The binder covered a patch of strands and loops on a CheW-like domain-containing protein from Chromatiaceae, where exposed isoleucines sit among charged side chains. Nothing was tested at the bench, so every structure and outcome here is a model's prediction.

Target: MTELEQLIQSHQQRAFPPPDGAARREQWLGELTQLLSELQEQLIAAGVPQDNIRLLEVPLNEDVLGFYEAPGLCVRIGTSEVVFQPKGARIIGALGRLCVIGPRGRAKLIADVDDNGEKDAPPLHHTQAWRWFVYPEQERGGQFLLTKDSLAHLLKLVLG

Starting 81-residue minibinder: SEELLDKKAERLEELIEAVEKEFKDSEQYKELFKILKELLKGWKNPERRRELLDKIDEFEDQNIIENTESTRRLFRFLRRQ

Backbone model:
Amino acid sequence: MTELEQLIQSHQQRAFPPPDGAARREQWLGELTQLLSELQEQLIAAGVPQDNIRLLEVPLNEDVLGFYEAPGLCVRIGTSEVVFQPKGARIIGALGRLCVIGPRGRAKLIADVDDNGEKDAPPLHHTQAWRWFVYPEQERGGQFLLTKDSLAHLLKLVLG
Amino acid sequence: SEELLDKKAERLEELIEAVEKEFKDSEQYKELFKILKELLKGWKNPERRRELLDKIDEFEDQNIIENTESTRRLFRFLRRQ
């Protein structure tokens, strides 16, 4: 694409902007809130006392989305602590990202709507429930889908 | 397996070429293209591959990358390695 074509396309895109940053932020926060609610529910069912789970407010500043606060979790398990810290929705080829931080390691949670192939991109207006994938920081290629069954695997990665 | 690693290198080269075609003269992505060329060259070395994938993650964290079909496909591939 030539410089002239890029300039013209840029001005045409200003007339038809992408979806509102507030709407995109609202979708990200809704899906994030649902993920954290499900995690909290599973941890309580597994025996973590409710008082050992604390909701965090994490300030984020992202291009297009602006400045906003996003929820996270701080979970005490015995003498250890696991933090689910939102990192943002601006990530190429995915819908959102969290860092999961424990005493023995870290992992990323990265959201996607479909894993049917490398050719497909998530739609701009996501009406499907997001799927969350665990990417261990110390083991490239070891990613897996986060489920009720795999939550234990995620916690073992970060707690040891 | 060695065969799977070779197939992934071929796929990576295709994905890099698509992004290069779209953004060939972009000063914004010049550093990214240098890292990607080194990644393809060092693909068979696990330690070098990890180091370069980490550098690409850092580039993504520090830079705004335009969200196009080619960049989306490349970064989905890289993330799974």

At the start, the binder's helix 3 offered aspartates to target Arg140 and Arg97, the following loop lay against target Ile92, and arginines on helix 4 reached target Asp112, Asp115 and Tyr135.

In the first round, R80L appeared to leave the modelled binder no better or worse at binding. On helix 4, Arg80 had formed a salt bridge with target Asp115 and a backbone hydrogen bond to Gln143. Leucine simply rested against Gln143, so those bonds seemed dispensable.

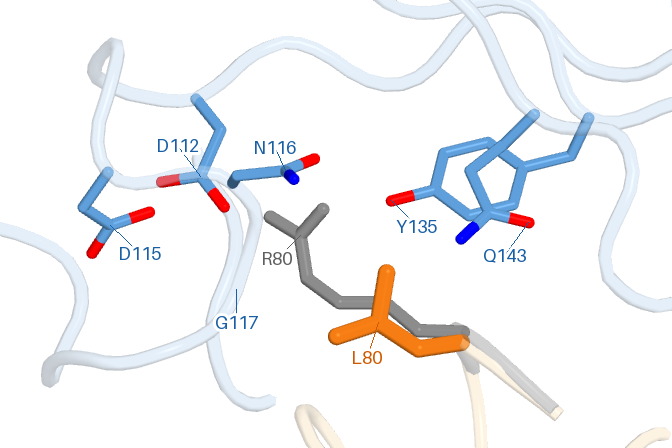
R80L near target Asp115 and Gln143, with the old side chain gray, the new one orange and target residues blue. Dashes in these pictures mark polar contacts in a single prediction; the discussion ignores those that don't recur across predictions.

Applied to the starting design, D61E was predicted to favor binding and gave a new running best. On helix 3, Asp61 had paired with target Arg97, whereas the longer glutamate only brushed Lys108. These contacts do not explain the gain.

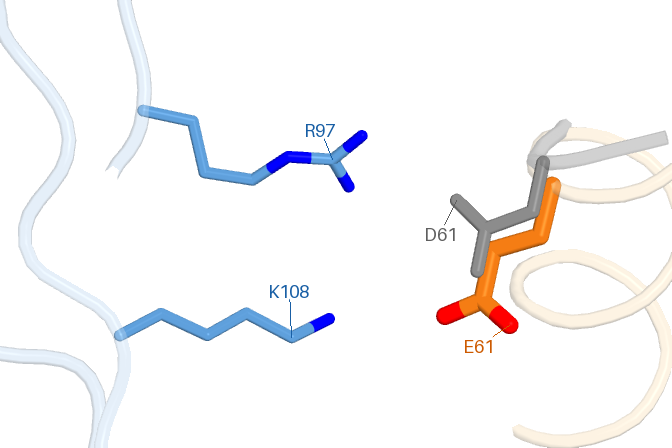
D61E with target Arg97 and Lys108.

R80E came out likely looser than the running best. Glutamate lay against target Gln143 without arginine's backbone hydrogen bond. Leucine had lost that bond harmlessly, so the cause was unclear, though nearby target aspartates may have mattered in this pose.

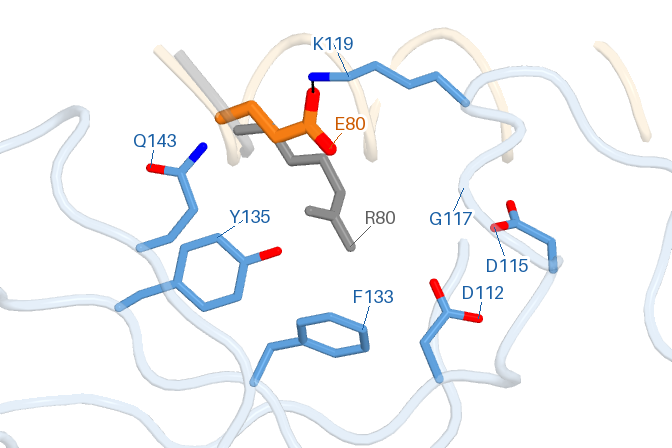
R80E near target Asp112, Asp115 and Gln143.

Once D57N/E60Q/F77S was made, the predicted interaction was badly undermined. On helix 3, neutral Asn57 lost the salt bridge to target Arg140 and merely grazed Lys108, while Gln60 settled closer against Ile92. Position 77 had no steady target contact either way. The lost charge pair is a plausible cause, but was not isolated.

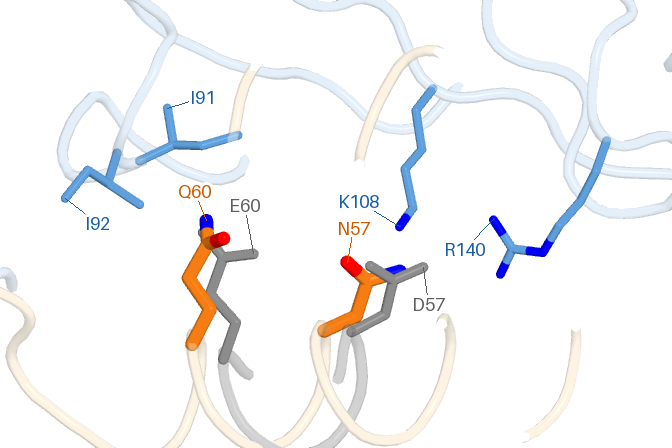
D57N/E60Q with target Ile91, Ile92, Lys108 and Arg140.

In the presence of D54V/R80M, computed binding appeared diminished. Valine on helix 3 gave up Asp54's salt bridge to target Arg140, and Met80 rested against Gln143. Binder Leu78 gained a backbone bond to Arg140, but Arg79 left target Ile110. Since position 80 had tolerated leucine, I suspect the missing aspartate.

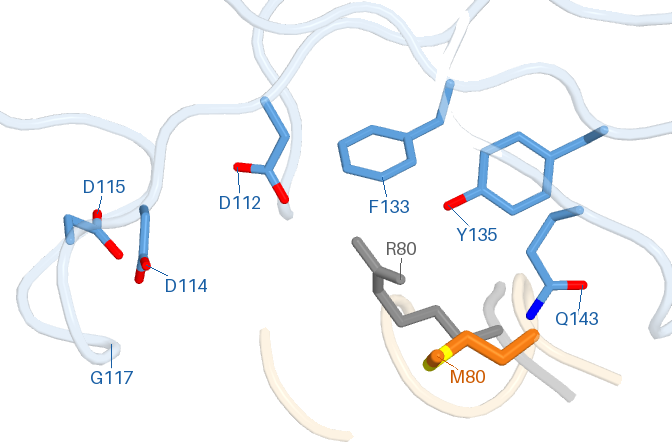
R80M near target Asp115, Tyr135 and Gln143.

In this model, R50Y/E61D/R76T left the binder far worse at binding. It reversed the earlier gain at 61 and removed both Arg50, at the fringe of target Arg140, and Arg76, which had paired with target Asp112 and bonded to the Asp114 backbone. The binder could no longer be placed reliably, so its new contacts were unknown.

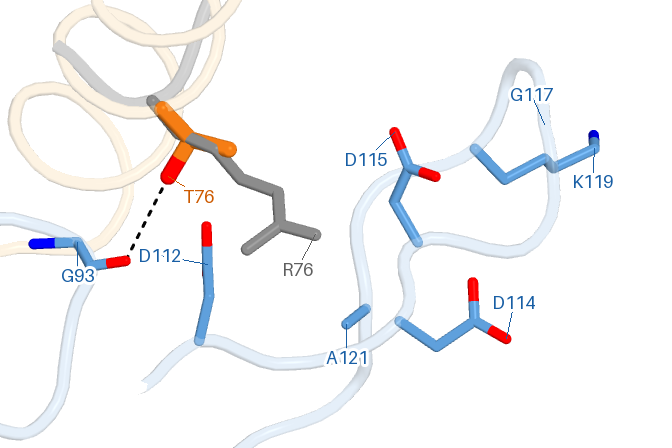
R76T near target Gly93, Asp112 and Asp114.

Applied to the running best, E10K was predicted to be binding-neutral. This helix 1 position made no lasting target contact with either charge.

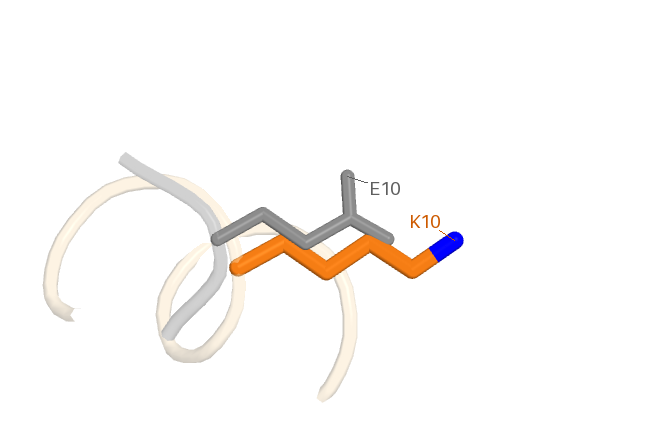
E10K, with no target residue close enough to draw.

E66Q was likely on par with the running best. Both side chains at this loop position only skimmed target Ile92, and a new contact between binder Arg50 and target Arg140 brought no evident benefit.

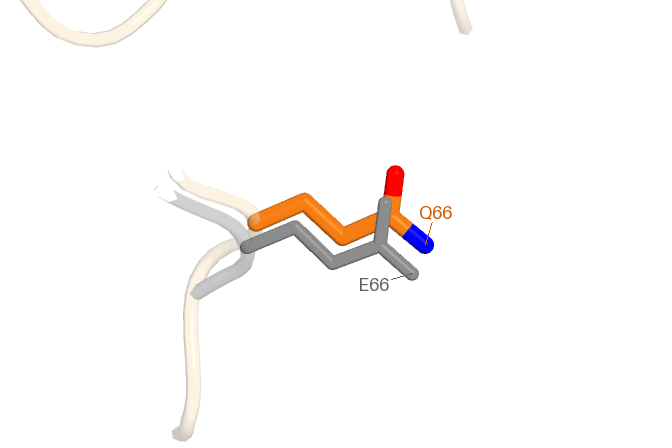
E66Q, with no target residue near enough to show.

With L53Y in place, the modelled interaction was weakened. Tyrosine still lay against target Arg140, but the backbone bond from position 53 and the neighboring Asp54 salt bridge both went, although binder Leu78 gained a bond to Arg140. The bulkier ring may have disturbed how helix 3 held that arginine.

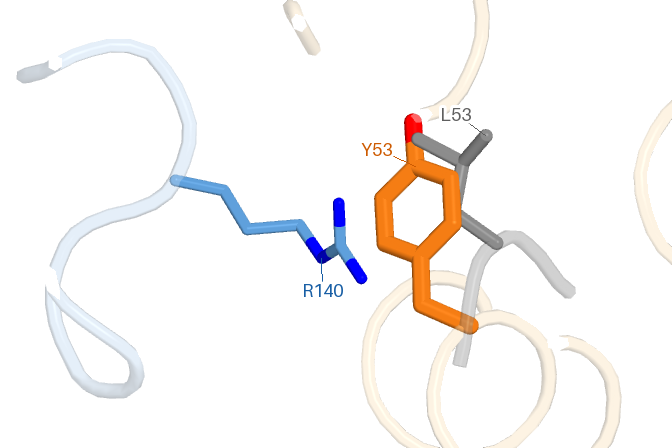
L53Y beside target Arg140.

In the presence of R73K/R79Q, predicted binding fell sharply. On helix 4, Arg73 had only grazed target Asp120, but Arg79 had lain across Ile91, Ile110 and Tyr135. The shorter glutamine kept a bond to the Ile92 backbone and added one to Lys108, yet lost that packing. The binder shifted, and its Leu53, Asp54 and Asp57 lost their grip on target Arg140.

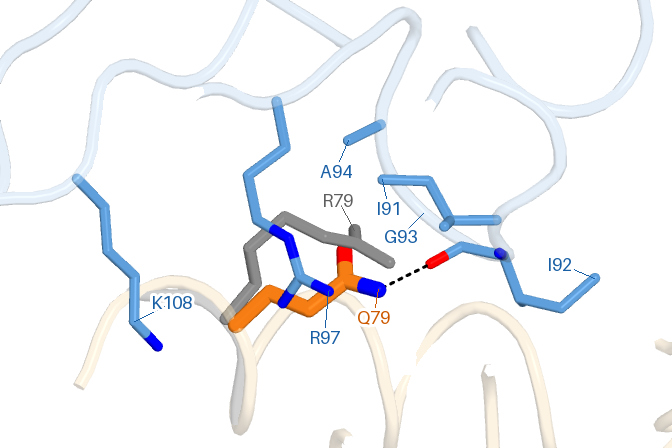
R79Q near target Ile91, Ile92 and Lys108, with the old binder laid onto the new pose.

In the next round, I65L/N67S appeared to make the modelled binder far better at binding, and it became the running best. Both loop residues had simply leaned on target Ile92. In the shifted pose, Leu65 paired backbone to backbone with target Ile91 and Ile92, while Ser67 bonded to the Ile91 and Ala94 backbones. Binder Tyr29 and Phe59 closed around Ile92, and Arg79 let go of Ile91 and Ile92. The closer backbone fit probably helped, though neither edit can be credited alone.

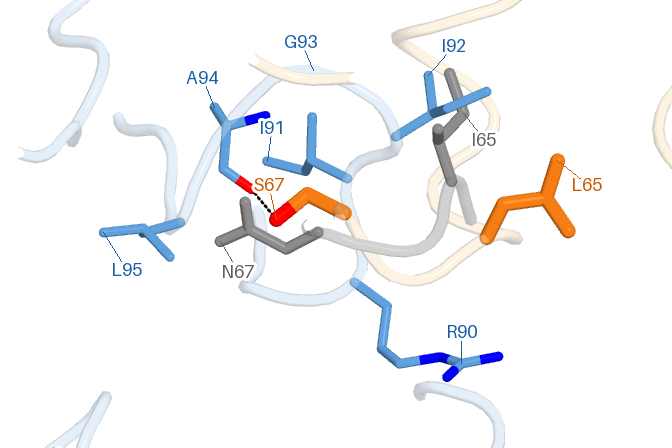
I65L/N67S along target Arg90 to Leu95, with the old binder laid onto the new pose.

Applied to this running best, Y29F/L53V/T71V was predicted to disfavor binding strongly. Phe29 on helix 2 lost touch with target Ile92, while Val53 stayed against Arg140. On helix 4, Val71 lacked the hydroxyl with which threonine had bonded to the Ile92 backbone, and the pose moved. The setting around Ile92 seemed to need polar groups as well as hydrophobic ones.

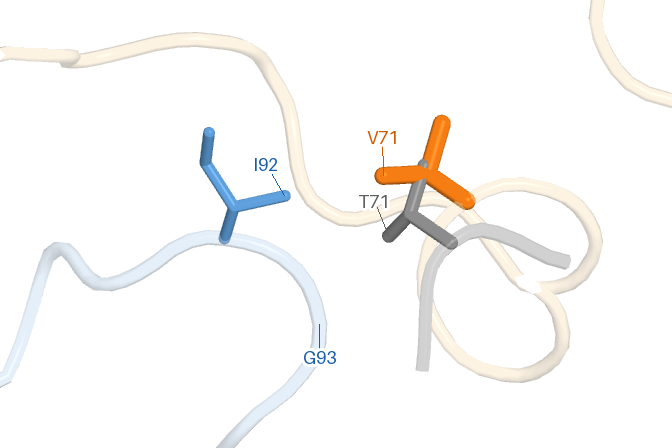
T71V beside target Ile92 and Gly93.

E66A/R80E was likely about as tight as the running best. Glu66 had by now acquired salt bridges to target Arg24 and Arg90, and alanine kept only a contact with Arg90. Glu80 lay against Gln143 as arginine had. Its earlier penalty was not evident in this combination, so it may have depended on the pose.

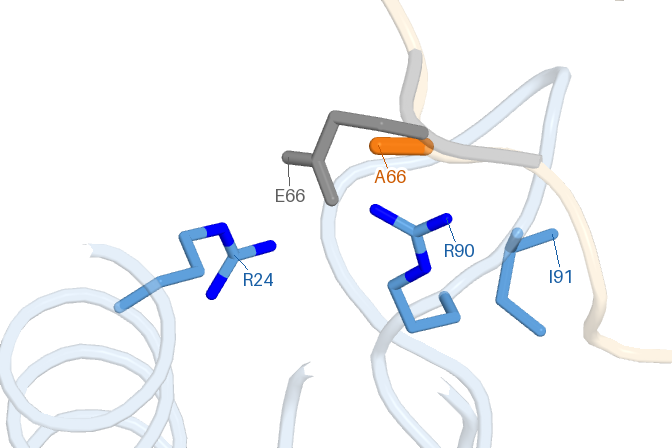
E66A with target Arg24, Arg90 and Ile91.

Once F23Y/I64Q/S70N was made, the predicted interaction was strengthened, giving a new running best. Positions 23 and 70 had no steady target contact before or after. In the loop, Gln64 kept a backbone bond to target Arg90, lay against Glu62 and bonded to the Asn61 and Asp63 backbones, as isoleucine's side chain cannot. Binder Leu65 gained a backbone bond to Arg90, while Asn63 and Ser67 lost bonds. Gln64 is the likeliest contributor, though it was never tried alone.

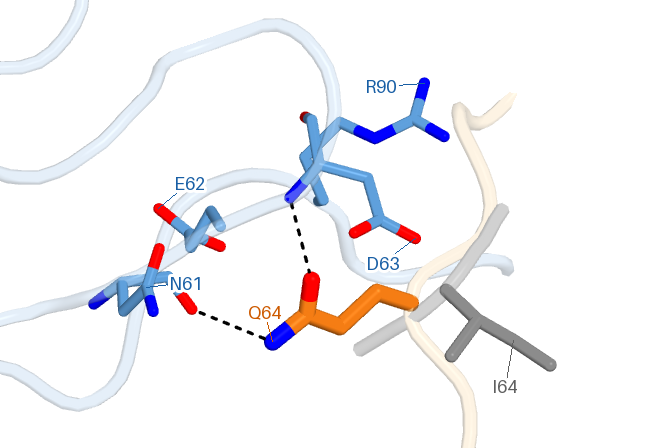
I64Q with target Asn61, Glu62, Asp63 and Arg90.

In the presence of E66Q/R79Y, computed binding appeared greatly diminished. Gln66 lost the salt bridges to target Arg24 and Arg90. Tyr79 still covered Ile110 and Tyr135, but bonded to the backbone of Ile92 instead of Gly93, and the pose shift pulled binder Tyr29 off Ile92. Position 66 had tolerated substitution, so suspicion fell on losing Arg79.

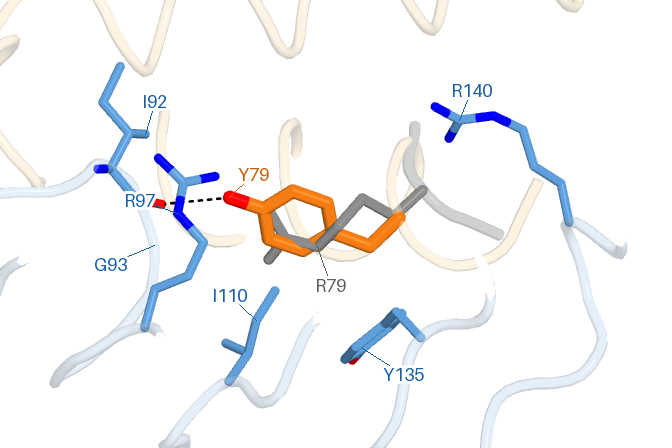
R79Y near target Ile92, Gly93, Ile110 and Tyr135.

In this model, S26V/E66A left binding essentially unchanged. Loop position 26 stayed clear of the target, and Ala66 again gave up both salt bridges. Such exposed charge pairs probably contributed little.

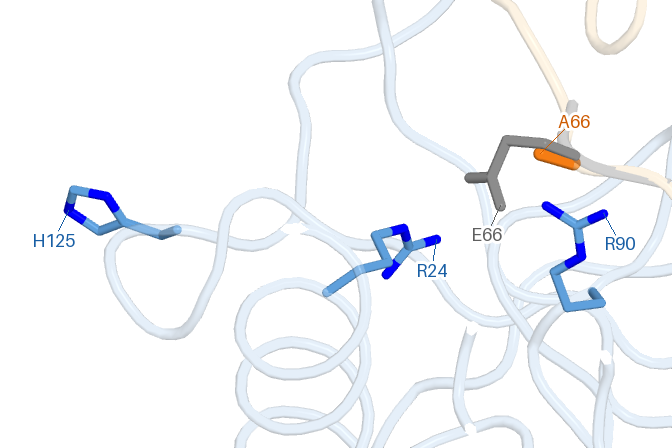
E66A near target Arg24, Arg90 and His125.

Applied to the running best, T71S was predicted to disfavor binding. Serine kept a hydroxyl, yet lost the bond to the target Ile92 backbone and most of the contact with that residue. The pose shifted, and binder Tyr29 also left Ile92. Taken with the valine variant, this suggests that threonine's methyl and hydroxyl worked together.

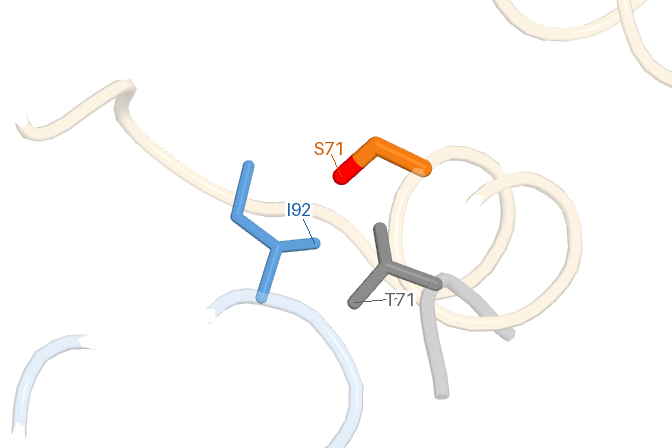
T71S beside target Ile92.

K37R/E66A/S67P came out likely far looser than the running best. Position 37 on helix 2 made no steady target contact, and Ala66 had been tolerated before, which points toward the proline. Ser67 had touched target Ile92 and bonded to the Ala94 backbone. Proline, which cannot donate a hydrogen bond and constrains the loop, did neither, and binder Tyr29 and Glu60 slipped off Ile92 as the pose moved.

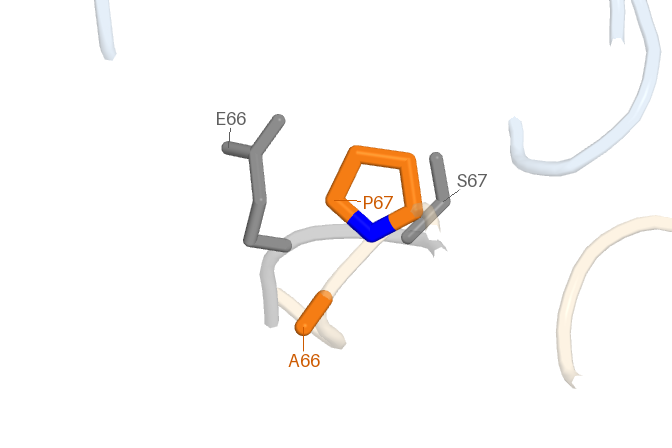
E66A/S67P, with the old binder laid onto the new pose and no target residue close enough to draw.

The best design overall carried F23Y/D61E/I64Q/I65L/N67S/S70N. It was predicted to bind far better than the start, with a confidently modelled interface.

Final sequence: SEELLDKKAERLEELIEAVEKEYKDSEQYKELFKILKELLKGWKNPERRRELLDKIDEFEEQNQLESTENTRRLFRFLRRQ

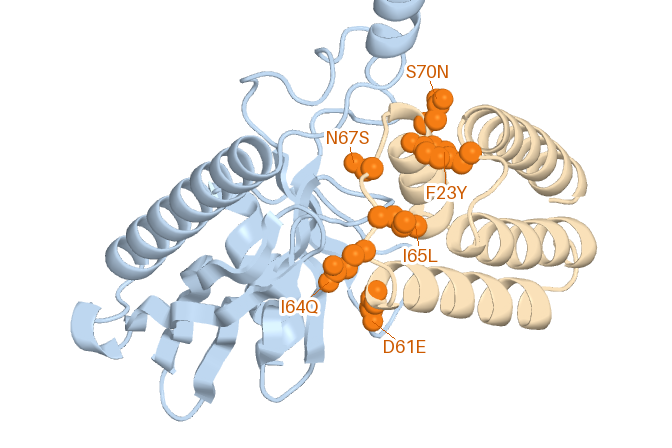
The final complex, with the target pale blue, the binder pale orange and side chains that differ from the start as orange spheres.

The predictions favor a binder that surrounds target Ile92 and satisfies the backbone from Arg90 to Ala94. Here that meant hydrophobic Leu65, small polar Ser67, aromatic Tyr29 and Phe75, and Thr71 with both its methyl and hydroxyl, while Gln64 offered an amide to the target backbone at Asn61 and Asp63.

Around that center, they favor acidic Asp54 and Asp57 with a modestly sized Leu53 at target Arg140, and the longer acid Glu61 between target Arg97 and Lys108. Long basic side chains suited helix 4, with Arg72 and Arg76 at target Asp112 and Arg79 across Ile110 and Tyr135. Binder positions 10, 26 and 66 were forgiving, as was 80 in some settings. The edits to avoid are a bulky ring at 53, serine at 71 and, on evidence from combined edits, valine at 71, proline at 67, neutral residues at 54 or 57, and replacement of Arg76 or Arg79.